# Nanobody changes at a tryptophan-bearing strand of a DNA-binding protein

A tryptophan, with arginines and a methionine nearby on the same strand, marks this site on a DNA-binding protein from Enterobacterales. The binder is a nanobody. All structures and binding effects described here are computed predictions, not measurements.

Target sequence: MANYGLFVKGKMLGARQRPKVNGQGYYNEIGVGLEIPDGFGGTKSDQVIIRVSQSLVNAGLMNQANSFVGKLVQIPVYVRAWSMEGRDGVTYNLSNDAAITEIKG

Starting nanobody: QVKLQESGGGLVQPGGSLRLSCASSVPISRLSAMGWYRQAPGKQRELVAGIPNGGIPFYADSVKGRFTISRDDAKNTVFLQMNSLTTEDTAVYYCNADLQRGWNLYKYWGQGTQVTVSS

The predicted pose of the binder on its target:
Amino acid sequence: MANYGLFVKGKMLGARQRPKVNGQGYYNEIGVGLEIPDGFGGTKSDQVIIRVSQSLVNAGLMNQANSFVGKLVQIPVYVRAWSMEGRDGVTYNLSNDAAITEIKG
Amino acid sequence: QVKLQESGGGLVQPGGSLRLSCASSVPISRLSAMGWYRQAPGKQRELVAGIPNGGIPFYADSVKGRFTISRDDAKNTVFLQMNSLTTEDTAVYYCNADLQRGWNLYKYWGQGTQVTVSS
């Protein structure tokens, strides 16, 4: 398990499956709730959706995520960037050696 | 090295439909996004549609509601369903893929397939 890298820290929202558009099967995803600064001394809610590979699903990561619903967690991720004429973005992916870590304080 | 091969182009009457396919030599699950561009004679190449890996498809305004991009990871193939074609859709259509390696984003292109919409 990596102690260094890119992590998402926030409230675990749980696991879901999202049907593929015009295809068979599902994307396996976990959600993490964020509170980010609003620029006026407060915060606003947001969320990050993280893709879970089938091998990690088979290893029980979706069930693990659901066991942490409502808790503050730290989740190792990697990103994949793309850019197509006037459009760009990233997708977030659960790292292959991932463990979901509860942050207790 | 990613190789992309388009198929499904041809001649079609206005109002008709075509389905383009783009086969990849590598698993498309390893690519950040795939998409379709087109180039009509004398014009610059333009984006038609894109589909990020695990993301929401997007379209050029000129094709929204008429074209649908989709992918089949098991077949390593991306598709473009083109409905309600007009003569303005006549172009060479190119498959494109993004691959991120380290700090670089590499783009790969197919050789293109001709779509001609004519009475």

Numbering runs sequentially along each chain, without an antibody scheme. Changes are always in the nanobody. Each variant is made from the best design so far and compared with it, and is carried forward only on a predicted gain.

## Ser32 to Val, Asp98 to Ala

Q: What follows when these CDR1 and CDR3 residues become nonpolar?

A: A large predicted loss. Ser32 and Asp98 originally lie against target Trp82 and hydrogen-bond to the target backbone at Ala81 and Ser83, respectively. Neither new side chain can form such bonds, which may matter, but the variant cannot be placed reliably.

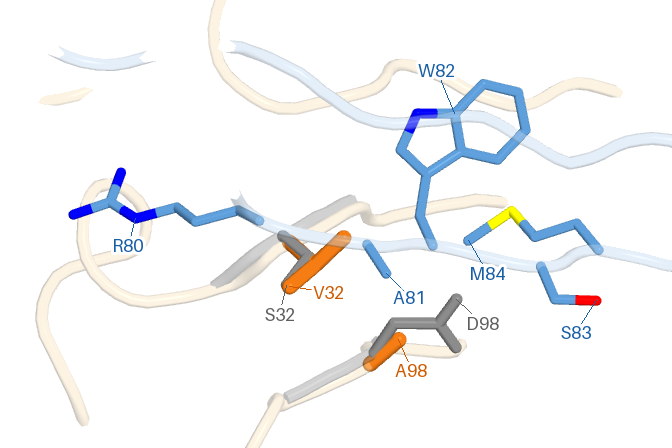
Ser32 to Val and Asp98 to Ala overlaid on the earlier pose near target Trp82, with old side chains gray, new ones orange and target residues blue. Dashes in these pictures mark polar contacts in a single prediction; the discussion ignores those that don't recur across predictions.

## Ser32 to Met, Ala33 to Leu, Phe58 to Ile

Q: How do aliphatic replacements in CDR1 and CDR2 fare?

A: The predicted effect is strongly negative. All three original residues touch target Trp82, and Phe58 also reaches target Met84 and Arg87. Reshaping this cradle may spoil the fit, though no dependable pose emerges to show how.

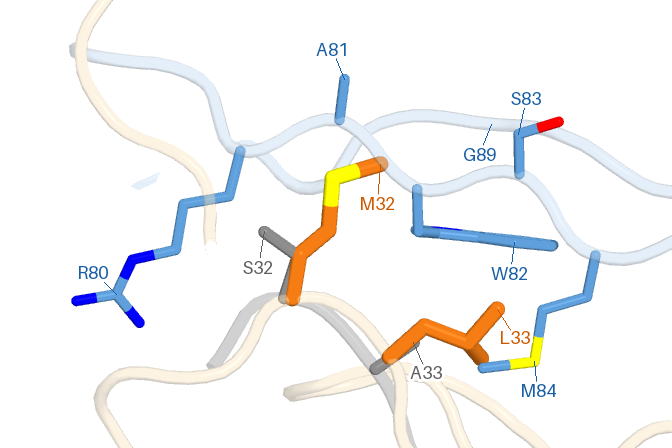
Ser32 to Met and Ala33 to Leu on the earlier pose, near target Trp82 and Met84.

## Phe58 to Gln, Gln100 to Trp

Q: What if CDR2 loses an aromatic side chain and CDR3 acquires one?

A: The predicted loss is large, and the binding position becomes uncertain. Gln58 lacks the ring that lies against target Trp82, while Trp100 removes the amide that bonds to target Ala81's backbone. Either could be responsible.

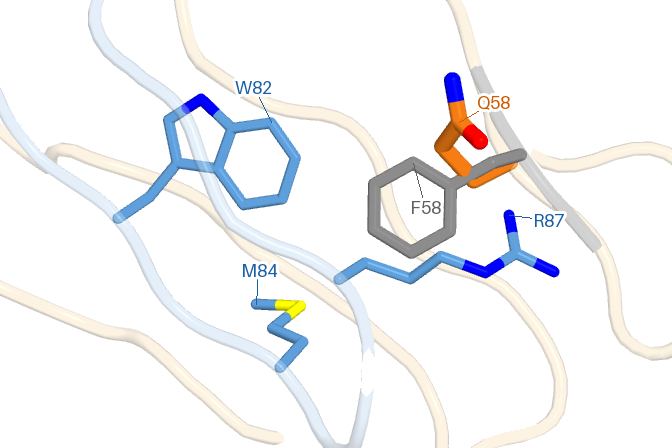
Phe58 to Gln on the earlier pose, beside target Trp82, Met84 and Arg87.

## Ser32 to Gly, Gly50 to Gln, Gly54 to Ser

Q: What comes of adding a glycine to CDR1 and replacing two in CDR2?

A: A large predicted loss, with no trustworthy pose. Originally Gly50 grazes target Met84, and Gly54's backbone bonds to target Arg18. Side chains there might crowd the interface or strain the loop, and Ser32's hydroxyl disappears too.

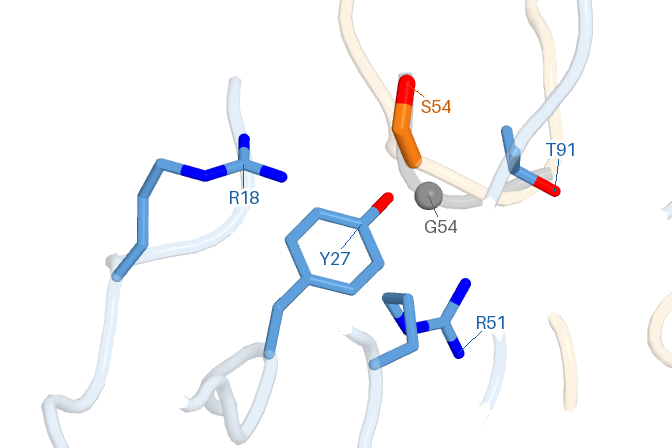
Gly54 to Ser on the earlier pose, near target Arg18, Tyr27 and Arg51.

## Ala33 to Ile, Lys107 to Arg

Q: What does enlarging these CDR1 and CDR3 residues do?

A: Its predicted effect is strongly negative. Ala33 sits against target Trp82, and Lys107 bonds to target Ser83's backbone. Arginine keeps the charge, so crowding by Ile33 is a reasonable suspicion, unconfirmed without a reliable pose.

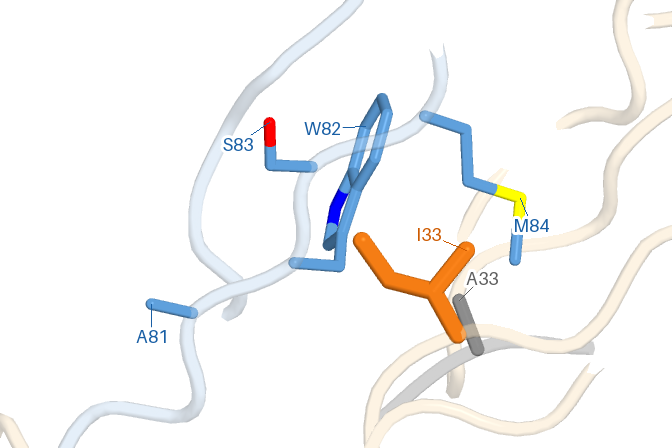
Ala33 to Ile on the earlier pose, near target Trp82 and Met84.

## Ser32 to Arg, Gly35 to Ser

Q: How does CDR1 respond to a positive charge and a relocated hydroxyl?

A: With a large predicted loss and an unresolved pose. Arg32 replaces the serine bonded to target Ala81 and could be repelled by target Arg80. Gly35, which only brushes target Met84, may also lack room for a side chain.

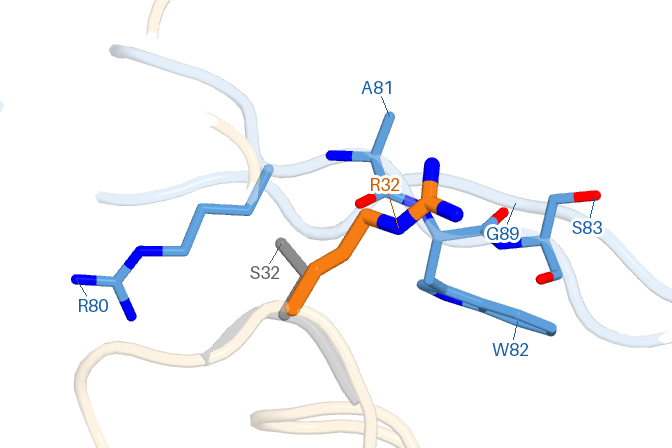
Ser32 to Arg on the earlier pose, near target Arg80, Ala81 and Trp82.

## Ile56 to Leu

Q: Does moving a side-chain branch in CDR2 matter?

A: The predicted effect is neutral. Ile56 skims target Arg18, whereas Leu56 skims target Val21. One marginal contact replaces another.

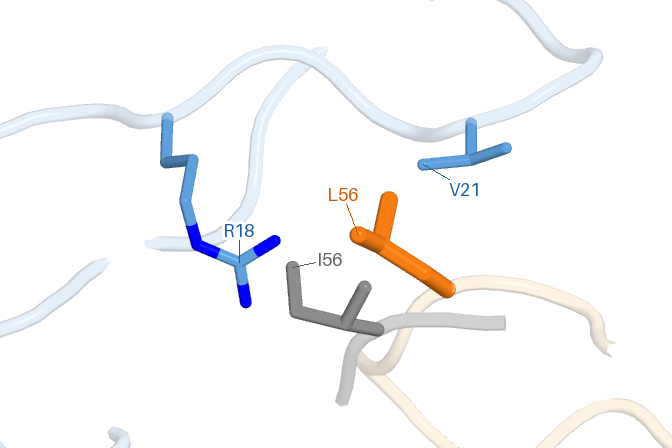
Ile56 to Leu, with target Arg18 and Val21.

## Asp98 to Glu

Q: What does a longer acid in CDR3 do?

A: Predicted binding is essentially unchanged. Glu98 keeps the contact with target Trp82 and the bond to target Ser83's backbone, so either length seems to serve. Added contact with target Ser83 and Met84 brings no clear benefit.

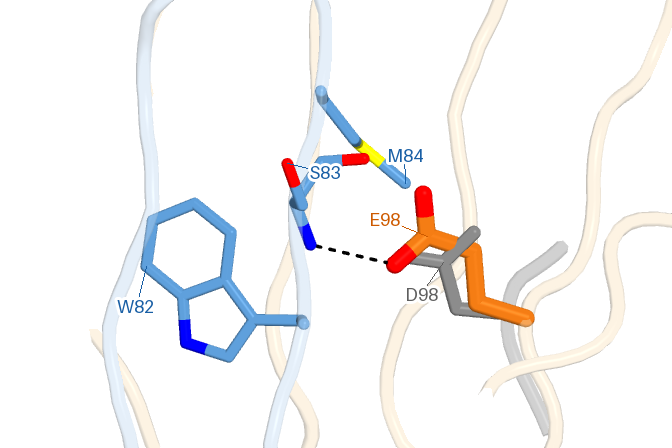
Asp98 to Glu, with target Trp82, Ser83 and Met84.

## Leu105 to Phe

Q: How does an aromatic ring fare at this CDR3 position?

A: There is no clear predicted gain or loss. Leu105 rests against target Trp82 and Ser83, and Phe105 retains only the tryptophan contact. Either hydrophobic side chain appears adequate.

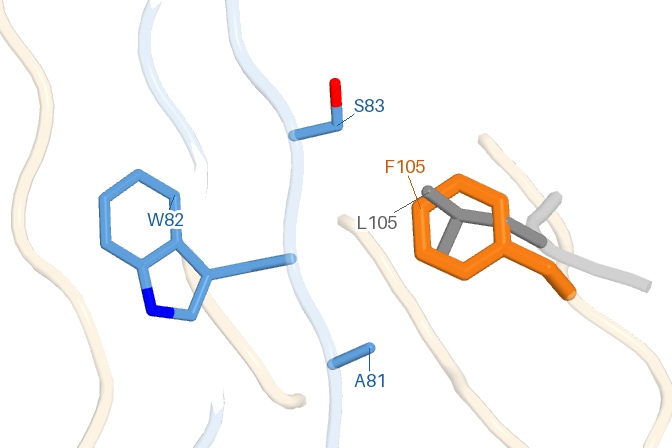
Leu105 to Phe, with target Ala81, Trp82 and Ser83.

## Gly54 to Gln, Phe58 to Tyr

Q: What happens when CDR2 gains polar groups here?

A: The predicted effect is strongly negative, and the pose is uncertain. Gln54 may disturb the backbone that bonds to target Arg18. Tyr58 keeps the ring used against target Trp82, Met84 and Arg87, but its hydroxyl cannot be cleared of blame.

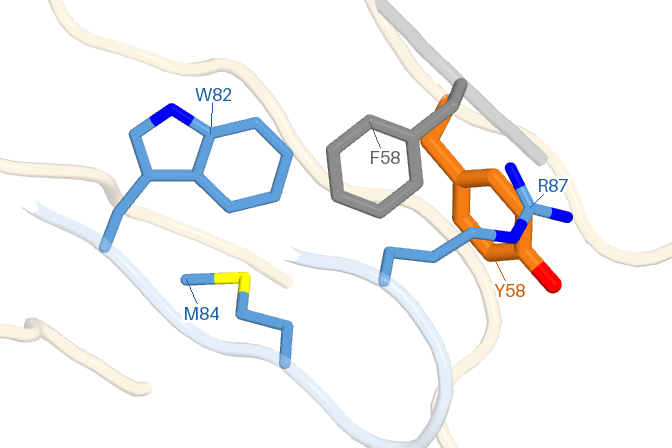
Phe58 to Tyr on the earlier pose, beside target Trp82, Met84 and Arg87.

## Ser29 to Thr, Tyr59 to Phe, Asn96 to Arg

Q: What results from a change in each CDR?

A: A neutral predicted effect. Positions 29 and 59 keep their bonds to target Arg80 and Arg87, made through the nanobody backbone. Where Asn96 grazes target Met84, Arg96 lies against it and bonds to target Ser83's backbone. Nanobody Ser32 gains contact with Arg80 while Leu47 loses Met84, so the shifts may cancel.

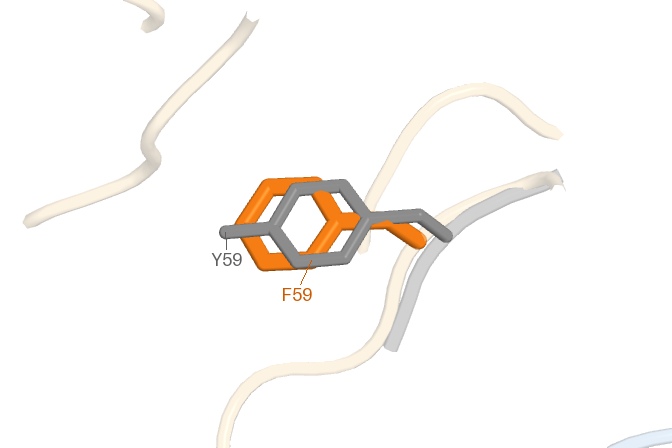
Tyr59 to Phe, with no target residue close enough to draw.

## Ser29 to Arg, Ser32 to Leu, Phe58 to Gly

Q: What if CDR1 grows while CDR2 loses a ring?

A: A large loss is predicted, without a credible pose. Arg29 puts positive charge where the nanobody backbone bonds to target Arg80. Leu32 and Gly58 both alter the surface around target Trp82. Their contributions cannot be separated.

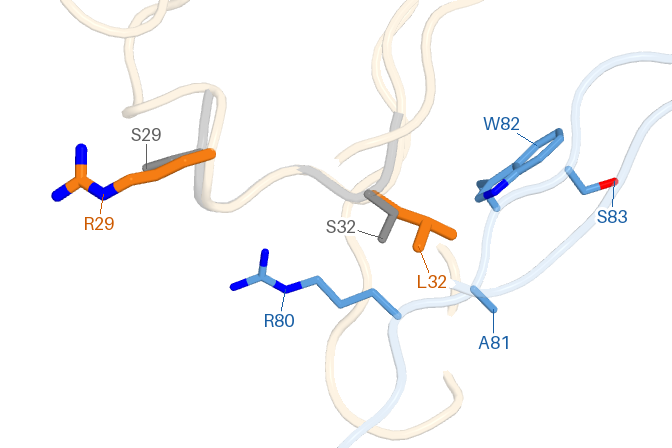
Ser32 to Leu and Ser29 to Arg on the earlier pose, near target Arg80 and Trp82.

## Leu31 to Phe, Asn53 to Ser, Tyr106 to Pro

Q: How does this mixture across the CDRs fare?

A: Predicted binding stays about level. Leu31 and Tyr106 have no lasting target contact, and of their replacements only Phe31 brushes the target, at Arg80. Ser53 preserves Asn53's backbone bond to target Arg51. New contacts from nanobody Ile69 and Ser70 to target Asn22, and Leu105 to target Ala81, yield no net advantage.

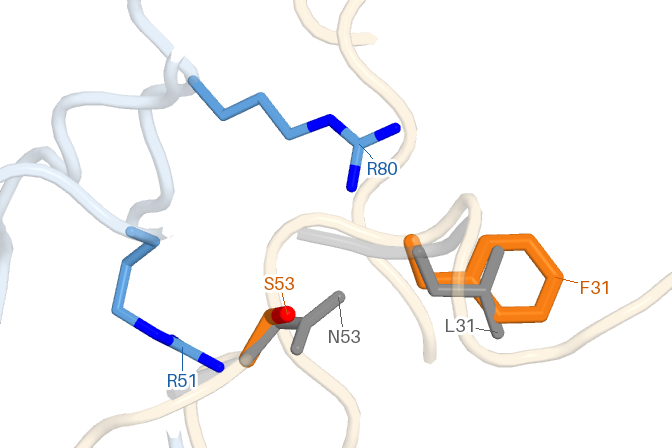
Asn53 to Ser and Leu31 to Phe, with target Arg51 and Arg80.

## Gly35 to Phe, Gly54 to Phe

Q: What do rings do in place of these CDR1 and CDR2 glycines?

A: They bring a large predicted loss. Gly35 lies near target Met84, and Gly54's backbone bonds to target Arg18. Crowding is plausible, as with smaller replacements at both positions, but the variant has no reliable placement.

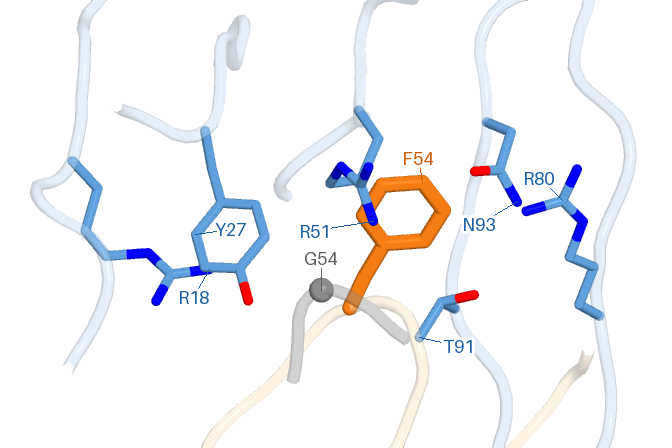
Gly54 to Phe on the earlier pose, near target Arg18, Tyr27 and Arg51.

## Ser32 to Asp, Asp98 to Glu

Q: What follows from an acid in CDR1 alongside a longer one in CDR3?

A: A predicted gain, and both changes are carried forward. Asp32 trades the serine's contacts with target Ala81 and Trp82 for a salt bridge with target Arg80. Glu98 leaves Trp82 but still bonds to target Ser83's backbone. Since Glu98 alone is neutral, the new charge pairing probably drives the gain.

Elsewhere, nanobody Asp73 pairs with target Lys20, and Gly54 bonds to target Tyr27. Nanobody Gln100 gains a backbone bond to Arg80 as Ser29 loses its own.

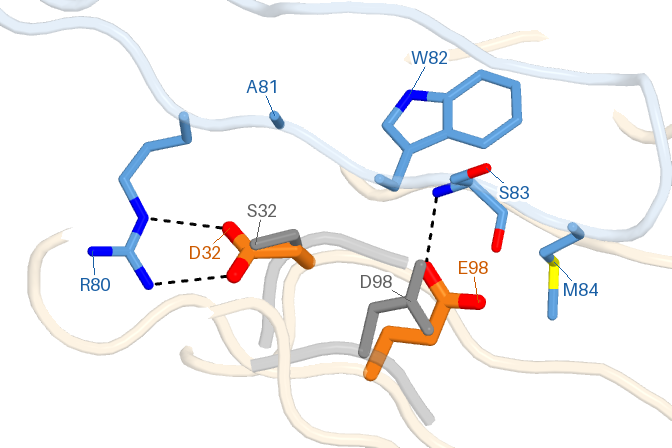
Asp98 to Glu and Ser32 to Asp, with target Arg80 through Met84.

## Asn53 to Asp, Ile56 to Leu, Tyr59 to Ala

Q: What do these CDR2 changes do together?

A: The predicted effect is positive, making this the best design so far. Asn53 by now only skims target Tyr27, Arg51 and Thr91, whereas Asp53 forms a salt bridge with Arg51. Leu56 settles against target Val21, where Ile56 has no lasting contact. Ala59 keeps the backbone bond to target Arg87. The salt bridge is a likely contributor, though no variant isolates it.

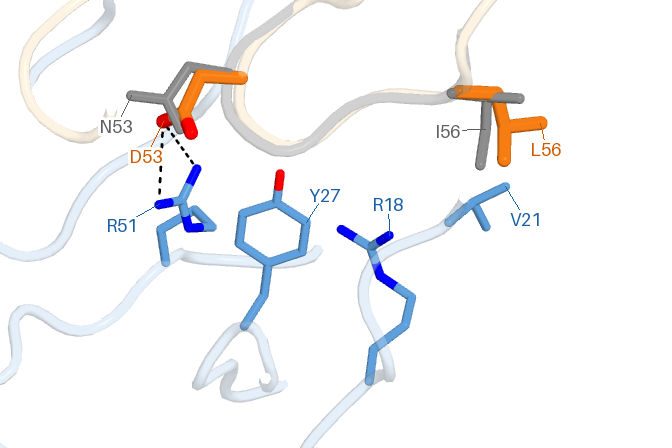
Asn53 to Asp and Ile56 to Leu, with target Arg18, Val21, Tyr27 and Arg51.

## Leu99 to Phe

Q: What does a ring at this CDR3 position do?

A: The predicted effect is neutral, so Leu99 stays. Both side chains merely graze target Arg80, apparently too peripherally for shape to matter.

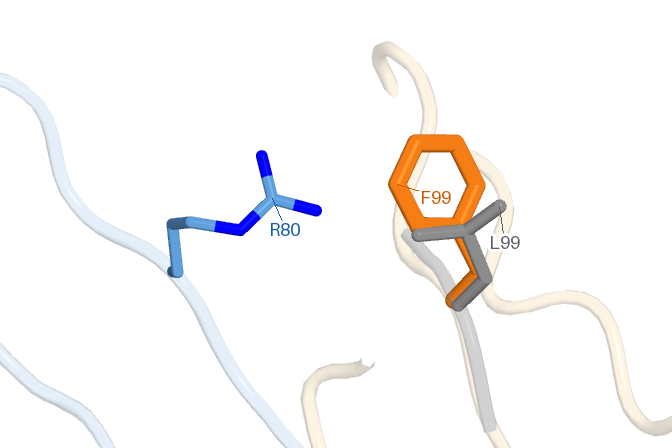
Leu99 to Phe, with target Arg80.

## Ile51 to Tyr

Q: How does a hydroxyl-bearing ring fare here in CDR2?

A: It gives a predicted gain and is kept. Ile51 only brushes target Val21 and Asn22. Tyr51 lies against Val21 and hydrogen-bonds to its backbone, suggesting that its reach and hydroxyl suit this loop. Nanobody Asp53 and Arg71 gain bonds to target Tyr27, and Asp53 adds a backbone bond to target Arg51, while Pro57 loses contact with Asn22.

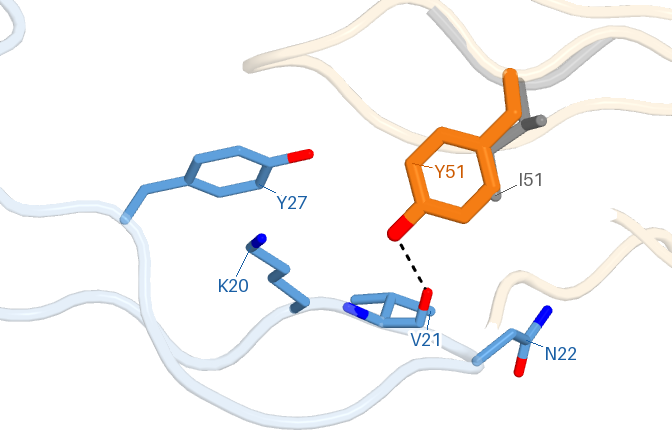
Ile51 to Tyr, with target Lys20, Val21, Asn22 and Tyr27.

## What this target wants from a binder

The best design overall carries Ser32 to Asp, Ile51 to Tyr, Asn53 to Asp, Ile56 to Leu, Tyr59 to Ala and Asp98 to Glu. Its predicted gain over the start is large, and its modelled interface is confident.

Final nanobody: QVKLQESGGGLVQPGGSLRLSCASSVPISRLDAMGWYRQAPGKQRELVAGYPDGGLPFAADSVKGRFTISRDDAKNTVFLQMNSLTTEDTAVYYCNAELQRGWNLYKYWGQGTQVTVSS

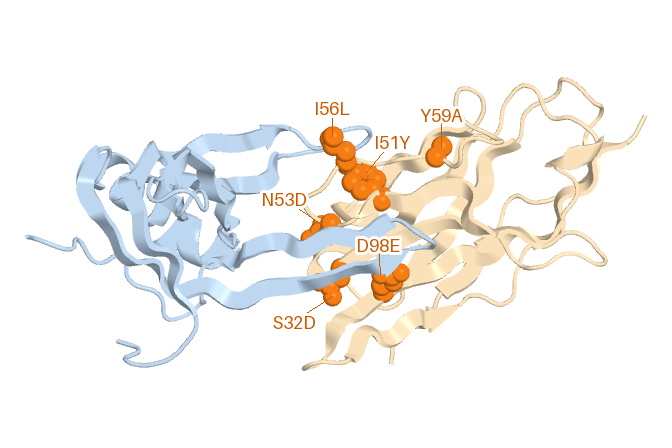
The whole final complex, with the target pale blue, the nanobody pale orange and side chains that differ from the start as orange spheres.

The predictions favor a nonpolar cradle for target Trp82, built from nanobody Ala33, Pro52, Phe58 and Leu105, with framework Tyr37 and Leu47 against target Glu85. They also favor side chains that hydrogen-bond to the target backbone: Gln100 at Ala81, and Glu98 and Lys107 at Ser83.

Around this core, the favored design sets acids against the target's positive charges, with Asp32 at Arg80, Asp53 at Arg51 and Asp73 at Lys20. Target Val21 suits hydrophobic neighbors, such as nanobody Leu56 and Tyr51, the latter also bonding to its backbone.

The predictions argue against enlarging nanobody Ala33, Gly35 or Gly54, replacing Phe58, or putting nonpolar or positive residues at position 32. Every such variant shows a large predicted loss, but each carries other changes too, so these cautions are inferences from combinations.